Mutating a minibinder against a bacterial TPM domain-containing protein

The target was a bacterial TPM domain-containing protein, with this sequence: MQPSDFFSTEQKDQILDAIRQAELNTSGEIRIHLDKHCKGDVMDRAAYLFEKLGMHKTNLRNGVLFYLAIDDHTFAILGDAGINAVVGDDYWDNIKDVMAERFREGDFAGGLSRAIMMAGEQLKQHFPYSPDDVNELPDEISFGESSKKS

The binder started as: MSLEELEKEFDKLLSRASVPPKTATDPPEDPEAKKFFEMMRKLSKAVGKVLLRRKKARLNGDTSEETRKYFKEQYKELIEGIKEFLKKRDKRR

Co-folded model of the target and the binder:
Amino acid sequence: MQPSDFFSTEQKDQILDAIRQAELNTSGEIRIHLDKHCKGDVMDRAAYLFEKLGMHKTNLRNGVLFYLAIDDHTFAILGDAGINAVVGDDYWDNIKDVMAERFREGDFAGGLSRAIMMAGEQLKQHFPYSPDDVNELPDEISFGESSKKS
Amino acid sequence: MSLEELEKEFDKLLSRASVPPKTATDPPEDPEAKKFFEMMRKLSKAVGKVLLRRKKARLNGDTSEETRKYFKEQYKELIEGIKEFLKKRDKRR
């Protein structure tokens, strides 16, 4: 099955609504990438995807990537240079702990949505922006392919 | 190199490089991996500070010699750091 089937339509809408709300008041960009499995180190995979998805191309280096490998039960959160200049070292660990707690309860979409809103509060505080352009963004979730070829 | 040339080289290197500071996941067990990600974190913080200060200087119209000297020094250091990071990253891939 495709990675796009990991969440129900309702769960996808919940996550997309969280992204739209988190981006509404900031120039920062939030993206989600879902894999079935993570080959190799999760930090290396997340950093590669951050580059591949062009997340580093914001003027203020304020992109955030949430990476999940669903069947491996692992995830990573990656914030760009502009965010890390203004947040404390523990901030990303705090978001990680909130996600992990919800995931242990089986609420993956809720945990992800909460973490997205937490990142959005930091983006709003440090990178405020008029929301008009953000409201028309397409889906902010990308999916890894599990097959080598079709 | 002039300030303008250093700034262009800095921006060019950043467009090639995802220099993210941290993934929030299980810590690496390998000491060399731990060192690499700590270098990445420090570099990302330094880059972010320069970008934010550059935004502020541009908004305020600050073209003073003091500000130009600051950015010239910072771009020189960061260009070297980014090149070292890219070399080590490519070894890991």

All the structures and binding effects here were predicted by computation, and none was measured in a laboratory.

1. We begin with lysine in place of Arg16, a residue in the binder's first helix that only grazed the target's Glu51. The variant was predicted to perform like the starting design, which remained the parent sequence, the best so far. Lysine kept the positive charge and the faint contact, so there was probably little to gain or lose.

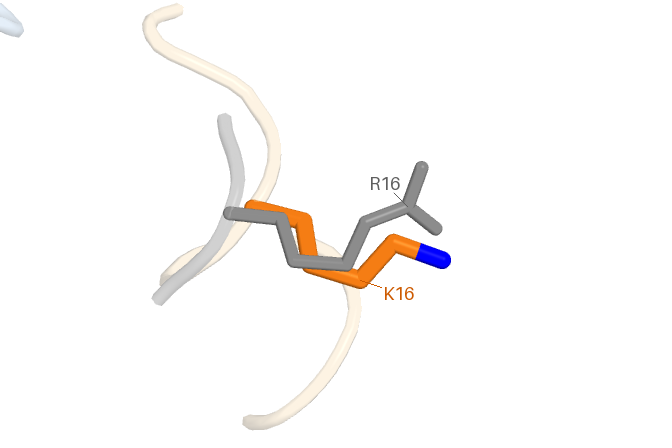
Lysine in place of Arg16, with the old side chain gray and the new one orange; target residues, blue in these close-ups, are too distant to appear here. Each close-up shows one of several predicted models, with close polar atoms joined by dashes; the text counts only contacts that most of the models share.

2. Valine went in place of Lys22, on the binder's strand, where lysine had brushed the target's Ile77 and Trp92. Predicted interaction with the target was favoured, and this became the parent sequence. Valine packed against the target's Met43 and Leu78, while the binder's Thr23 gained a hydrogen bond to Asp93 and its Thr25 paired with the backbone of Phe75. A branched, hydrophobic side chain probably suited both the strand and its nonpolar neighbours.

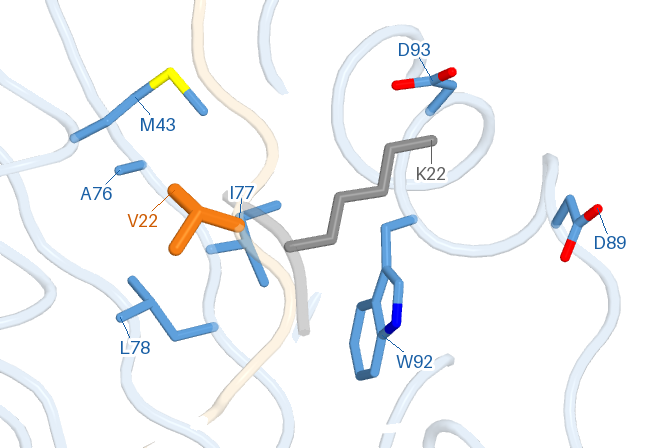
Valine in place of Lys22, with the target's Met43, Ile77, Leu78 and Trp92.

3. Next came histidine in place of Lys45, which formed a salt bridge from the binder's second helix to the target's Asp89. The modelled hold on the target loosened. Histidine instead lay against the target's Asn84 and hydrogen-bonded to its backbone. The binder's strand gained a backbone bond to Gly79 but lost one to Ile77, along with packing on Leu78, and that rearrangement may have been the cost.

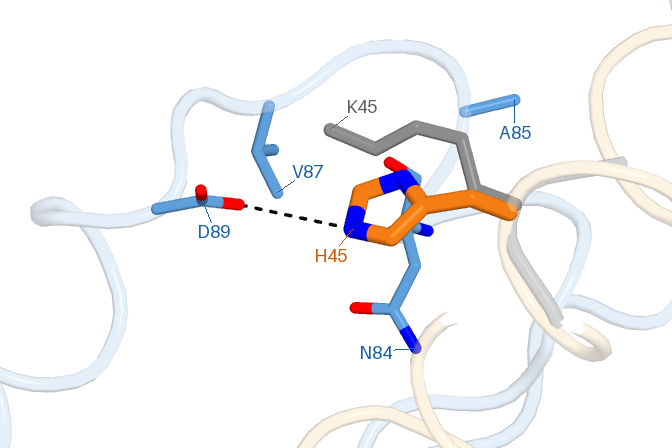
Histidine in place of Lys45, with the target's Asn84 and Asp89.

4. Valine in place of Thr23 changed a strand residue that touched the target's Ile77 and Trp92 and hydrogen-bonded to Asp93. The variant was computed to perform on par with the parent sequence and was not kept. Valine preserved the packing and the backbone pairing with Ile77, and added contact with the target's Lys96. Its similar shape apparently made the hydroxyl dispensable.

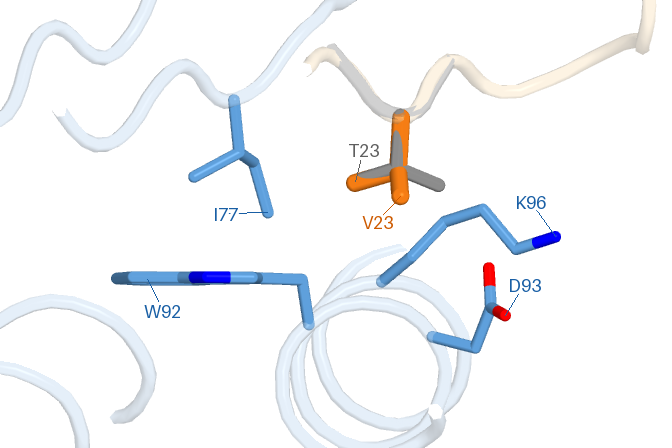
Valine in place of Thr23, with the target's Ile77, Trp92, Asp93 and Lys96.

5. Threonine went in place of Ser44, which sat in the second helix, just within reach of the target's Asp80, Ala81 and Asn84. The binder was predicted to underperform the parent sequence. Threonine packed against Ala81, but the binder's Thr23 lost its bond to Asp93, and its Thr25 lost the backbone pairing with Phe75. The extra methyl group may have nudged the binder out of position.

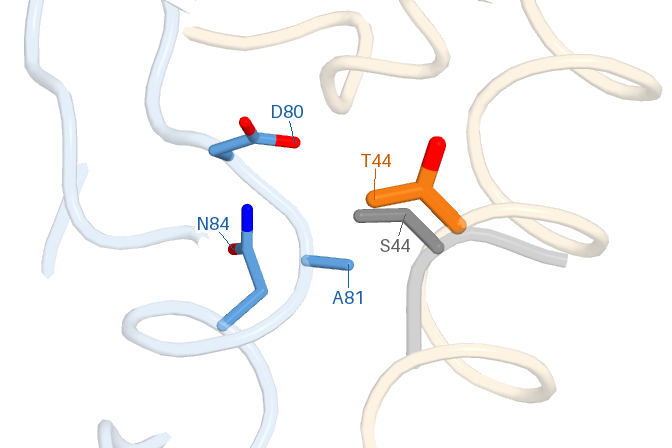
Threonine in place of Ser44, with the target's Asp80, Ala81 and Asn84.

6. Then came serine in place of Thr25, just past the binder's strand, which hydrogen-bonded to the target's Thr74 and both packed and paired with Phe75. Interaction was favoured in the prediction, making this the new parent sequence. Serine kept all those contacts and added another hydrogen bond to the Phe75 backbone. Shedding the methyl group perhaps freed the hydroxyl to reach it.

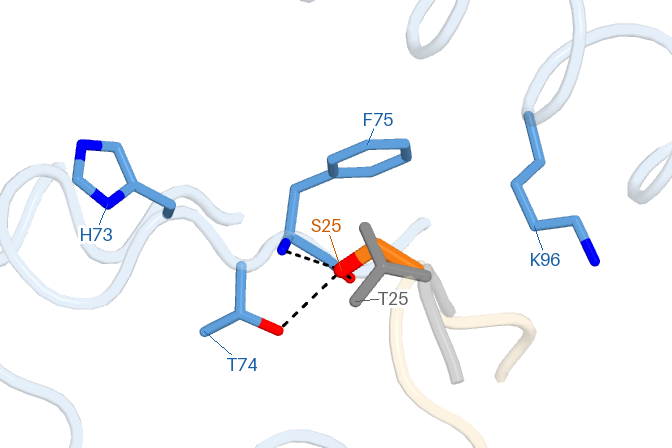
Serine in place of Thr25, with the target's Thr74 and Phe75.

7. This variant had phenylalanine in place of Thr23 and histidine in place of Leu52. The threonine had contacted the target's Ile77, Trp92 and Asp93, while the leucine, in the second helix, skimmed Ala85 and Val86. The predicted hold loosened. Histidine packed against Val86. Phenylalanine kept the backbone pairing and Trp92 but lost the Ile77 packing and Asp93 bond, and the binder's Ala24 left Ala76. The phenyl ring may have crowded the strand, though either mutation could have been responsible.

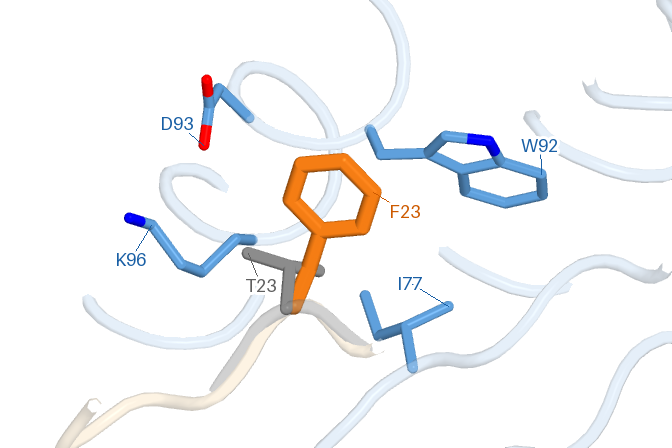
Phenylalanine in place of Thr23, with the target's Ile77, Trp92 and Asp93.

8. Proline went in place of Asp26, a binder loop residue hydrogen-bonded to the target's Thr74. The variant performed worse than the parent sequence in the model. Proline merely rested against Thr74, and the binder's Ser25 lost its extra bond to Phe75. A rigid ring with no polar side chain probably fitted this network poorly.

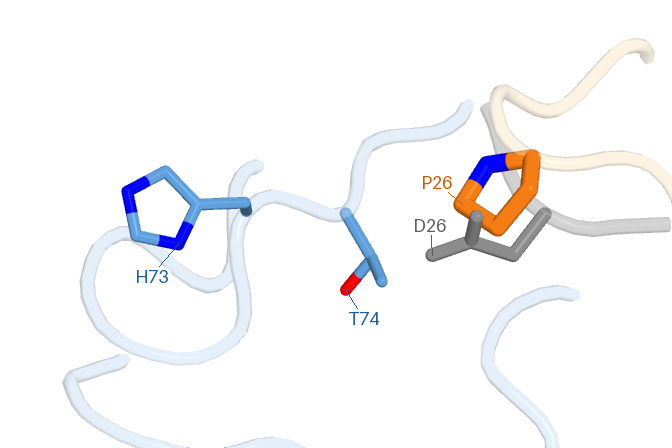
Proline in place of Asp26, with the target's His73 and Thr74.

9. Glutamate in place of Pro20 altered the loop leading into the binder's strand, where proline lay against the target's Phe50 and Leu78. The binder was computed to underperform the parent sequence. Glutamate kept both contacts but brought a negative charge close to the target's Asp80, so repulsion was a likely cause.

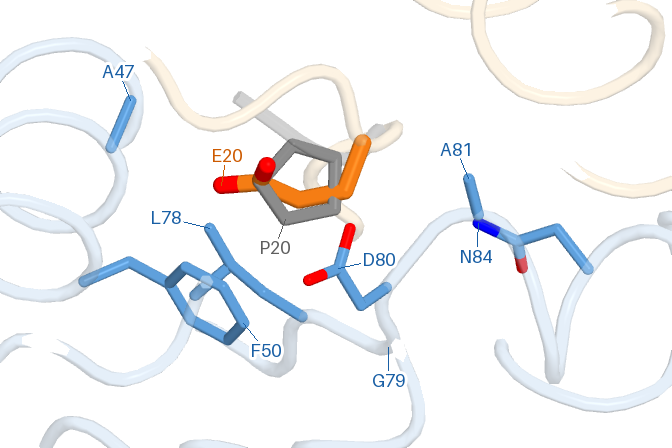
Glutamate in place of Pro20, with the target's Phe50, Leu78 and Asp80.

10. Phenylalanine went in place of Lys45, the salt-bridge partner of the target's Asp89. Predicted interaction was disfavoured. The ring packed against the target's Asn84 and Asp89 but could not pair with the charge. Together with the histidine result, this suggested that rings were ill suited to this polar patch.

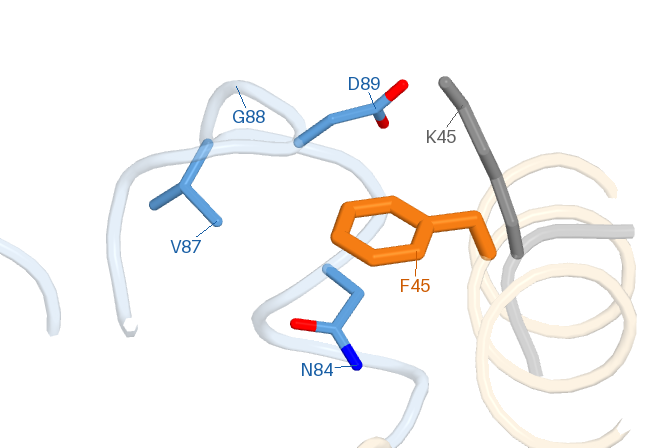
Phenylalanine in place of Lys45, with the target's Asn84 and Asp89.

11. Here we had asparagine in place of Pro21 and glutamate in place of Lys87. The proline, on the binder's strand, leaned on the target's Asn84; the lysine, in the third helix, had no lasting target contact. The modelled hold tightened greatly, and both mutations entered the parent sequence. Asparagine formed a backbone hydrogen bond with the target's Gly79 and packed against Trp92, while glutamate stayed out of contact. Proline lacks a backbone NH, so replacing it plausibly extended the strand pairing, but neither mutation was tested alone.

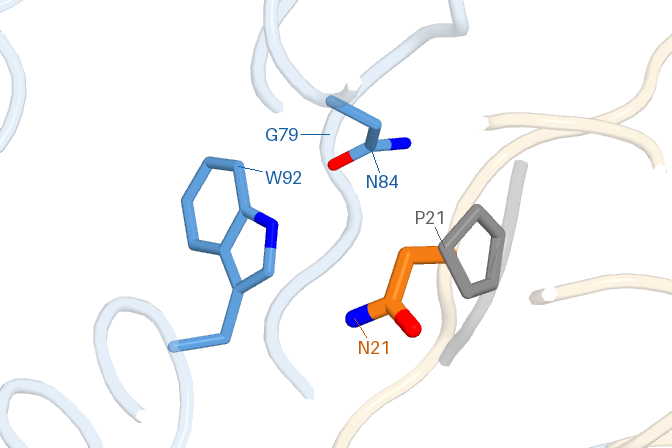
Asparagine in place of Pro21, with the target's Gly79, Asn84 and Trp92.

12. Tyrosine went in place of Ala24, a strand residue nestled against the target's Met43 and Ala76. The variant was predicted to perform far worse than the parent sequence. Tyrosine touched the same two residues, but the binder's Ser25 and Asp26 both lost their hydrogen bonds to the target's Thr74. The large ring probably pried up this end of the strand.

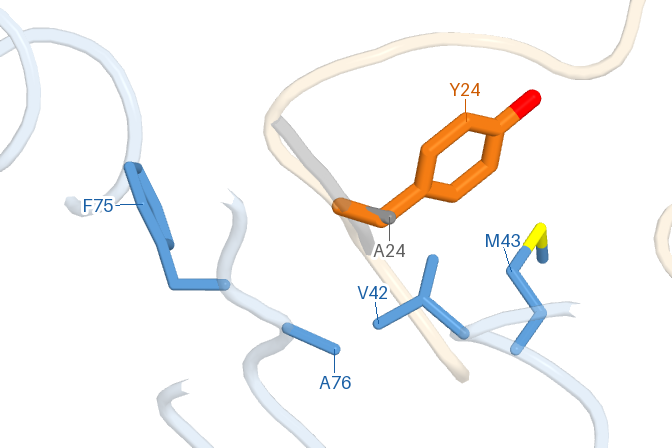
Tyrosine in place of Ala24, with the target's Met43 and Ala76.

13. Glycine in place of Asn21 came with threonine in place of Pro27. The asparagine had paired with the target's Gly79 and touched Trp92, and the loop proline had grazed Met43. The binder underperformed the parent sequence in the prediction. Glycine kept the backbone bond but lost Trp92, and threonine made no stable contact. Among other shifts, the binder's Leu14 and Ala17 lost contacts with the target's Arg61. Both mutations added flexibility, so either may have unsettled the segment.

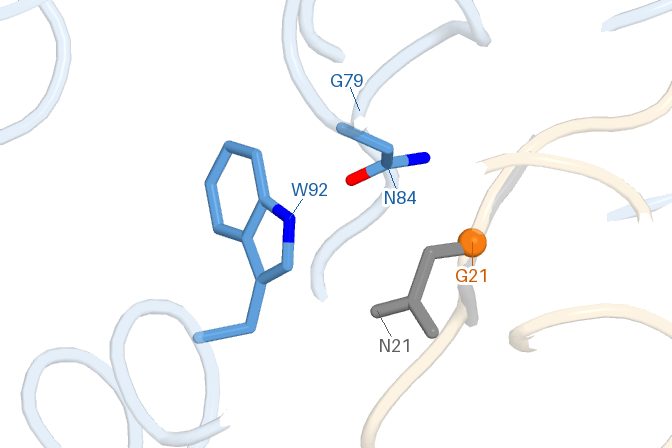
Glycine in place of Asn21, with the target's Gly79, Asn84 and Trp92.

14. Isoleucine went in place of Leu14, in the first helix, which packed against the target's Arg61 and hydrogen-bonded to it through the backbone. Computed interaction was essentially unaffected, and the parent sequence stood. Isoleucine kept the bond without the packing, suggesting that the packing contributed little.

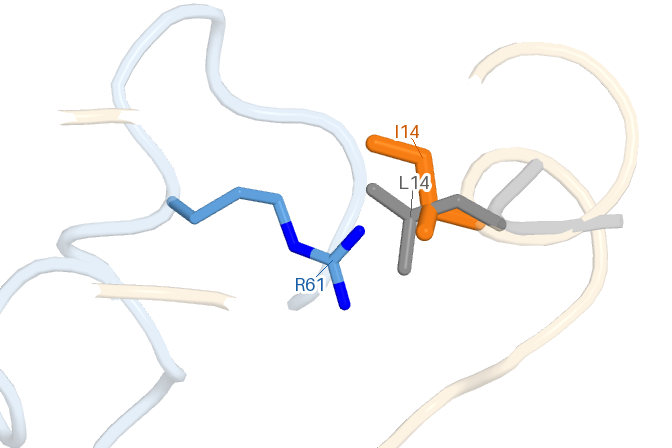
Isoleucine in place of Leu14, with the target's Arg61.

15. This variant put tyrosine in place of both Ser25 and Phe37. The serine had bonded to the target's Thr74 and Phe75, and the phenylalanine, in the second helix, lay against Met43 and Asp44. The predicted hold was about unchanged, and neither mutation was kept. The binder's Tyr25 retained only the backbone-to-backbone bond but packed against the target's Thr74, Phe75 and Ala100, while its Tyr37 gained hydrogen bonds to Met43 and Asp44. Gains and losses may have cancelled.

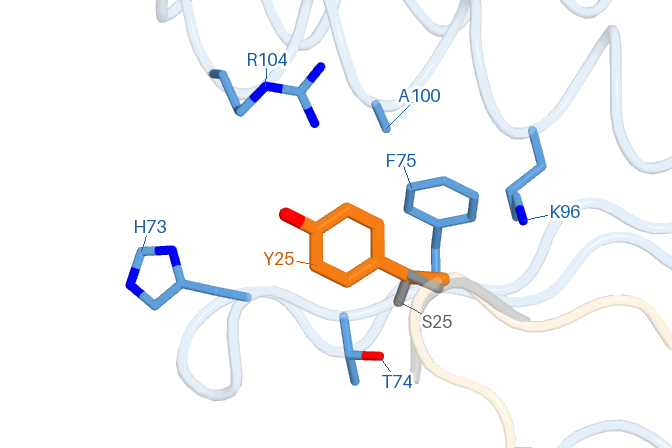
Tyrosine in place of Ser25, with the target's Thr74, Phe75 and Ala100.

16. At the same two positions, glutamine went in place of Ser25 and methionine in place of Phe37. The variant was modelled to perform worse than the parent sequence. Glutamine kept only the pairing and packing with the target's Phe75, methionine touched Met43 but not Asp44, and the binder's Asp26 lost its bond to Thr74. Although the binder's Arg93 reached the target's Tyr48, the losses probably dominated, and could not be assigned to one mutation.

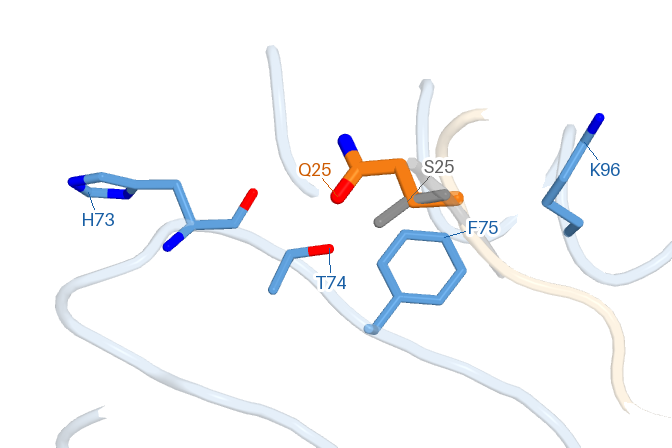
Glutamine in place of Ser25, with the target's Thr74 and Phe75.

17. Glutamine in place of Lys45 again changed the partner of the target's Asp89. The binder was predicted to perform like the parent sequence, which was retained. Glutamine lay against the target's Asn84 with no salt bridge. The charge thus seemed dispensable, and the trouble with histidine and phenylalanine more likely lay in their rigid rings.

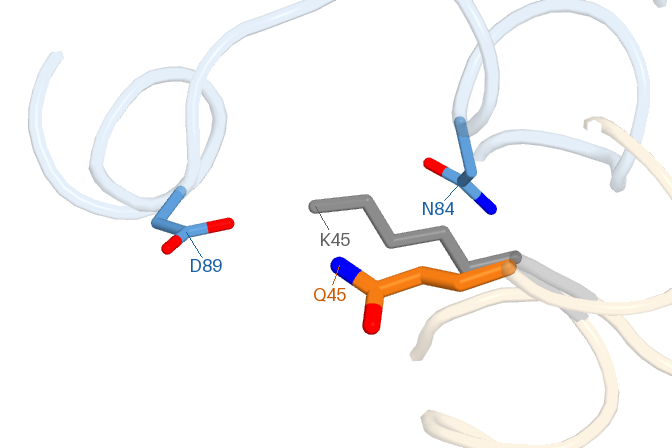
Glutamine in place of Lys45, with the target's Asn84 and Asp89.

18. Tryptophan in place of Val19 came with methionine in place of Thr23. The loop valine had skimmed the target's Arg61, Asp80 and Ala81, while the threonine paired with Ile77 and touched Trp92, Asp93 and Lys96. Predicted interaction was disfavoured. Methionine lost only Asp93. Tryptophan packed against Arg61, the binder's Leu14 lost its packing there, and its Ser18 traded the target's Glu51 for Phe50. Either larger side chain may have displaced its neighbours.

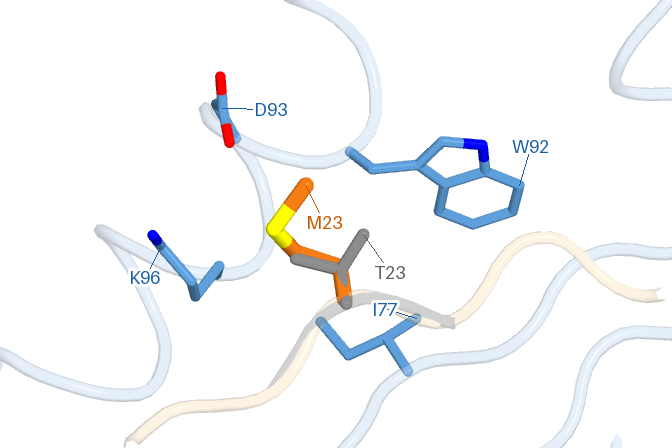
Methionine in place of Thr23, with the target's Ile77, Trp92, Asp93 and Lys96.

The best design was variant 11, carrying Asn21, Val22, Ser25 and Glu87, and it was predicted to bind far better than the start: MSLEELEKEFDKLLSRASVPNVTASDPPEDPEAKKFFEMMRKLSKAVGKVLLRRKKARLNGDTSEETRKYFKEQYKELIEGIKEFLEKRDKRR

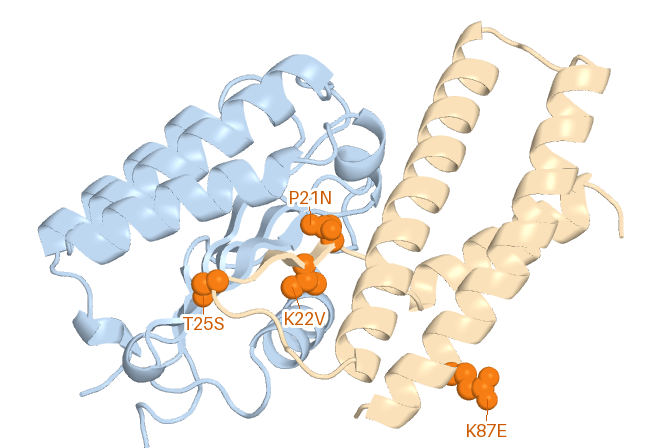
The final complex, with the target pale blue, the binder pale orange and the side chains that differ from the start as orange spheres.

So what did this target want? The predictions favoured a binder strand running along the target's own, with binder residues 21, 23 and 25 pairing with the backbones of Gly79, Ile77 and Phe75. Along that stretch of the binder, they favoured proline at 20, a residue with a backbone NH and a side chain at 21, a compact hydrophobic group at 22, threonine or valine at 23, and a small residue at 24. Serine at 25 and aspartate at 26 supplied hydrogen bonds to the target's Thr74.

From the helices, the preferred models placed an aromatic ring at binder position 37 against the target's Met43, serine at 44, and a flexible polar side chain at 45. The binder's Arg89, Arg92 and Arg93 formed salt bridges with the target's Glu51 and Asp44, though they were never varied. The predictions argued against negative charge at 20, proline at 26, rings at 45 and, most strongly, bulk at 24.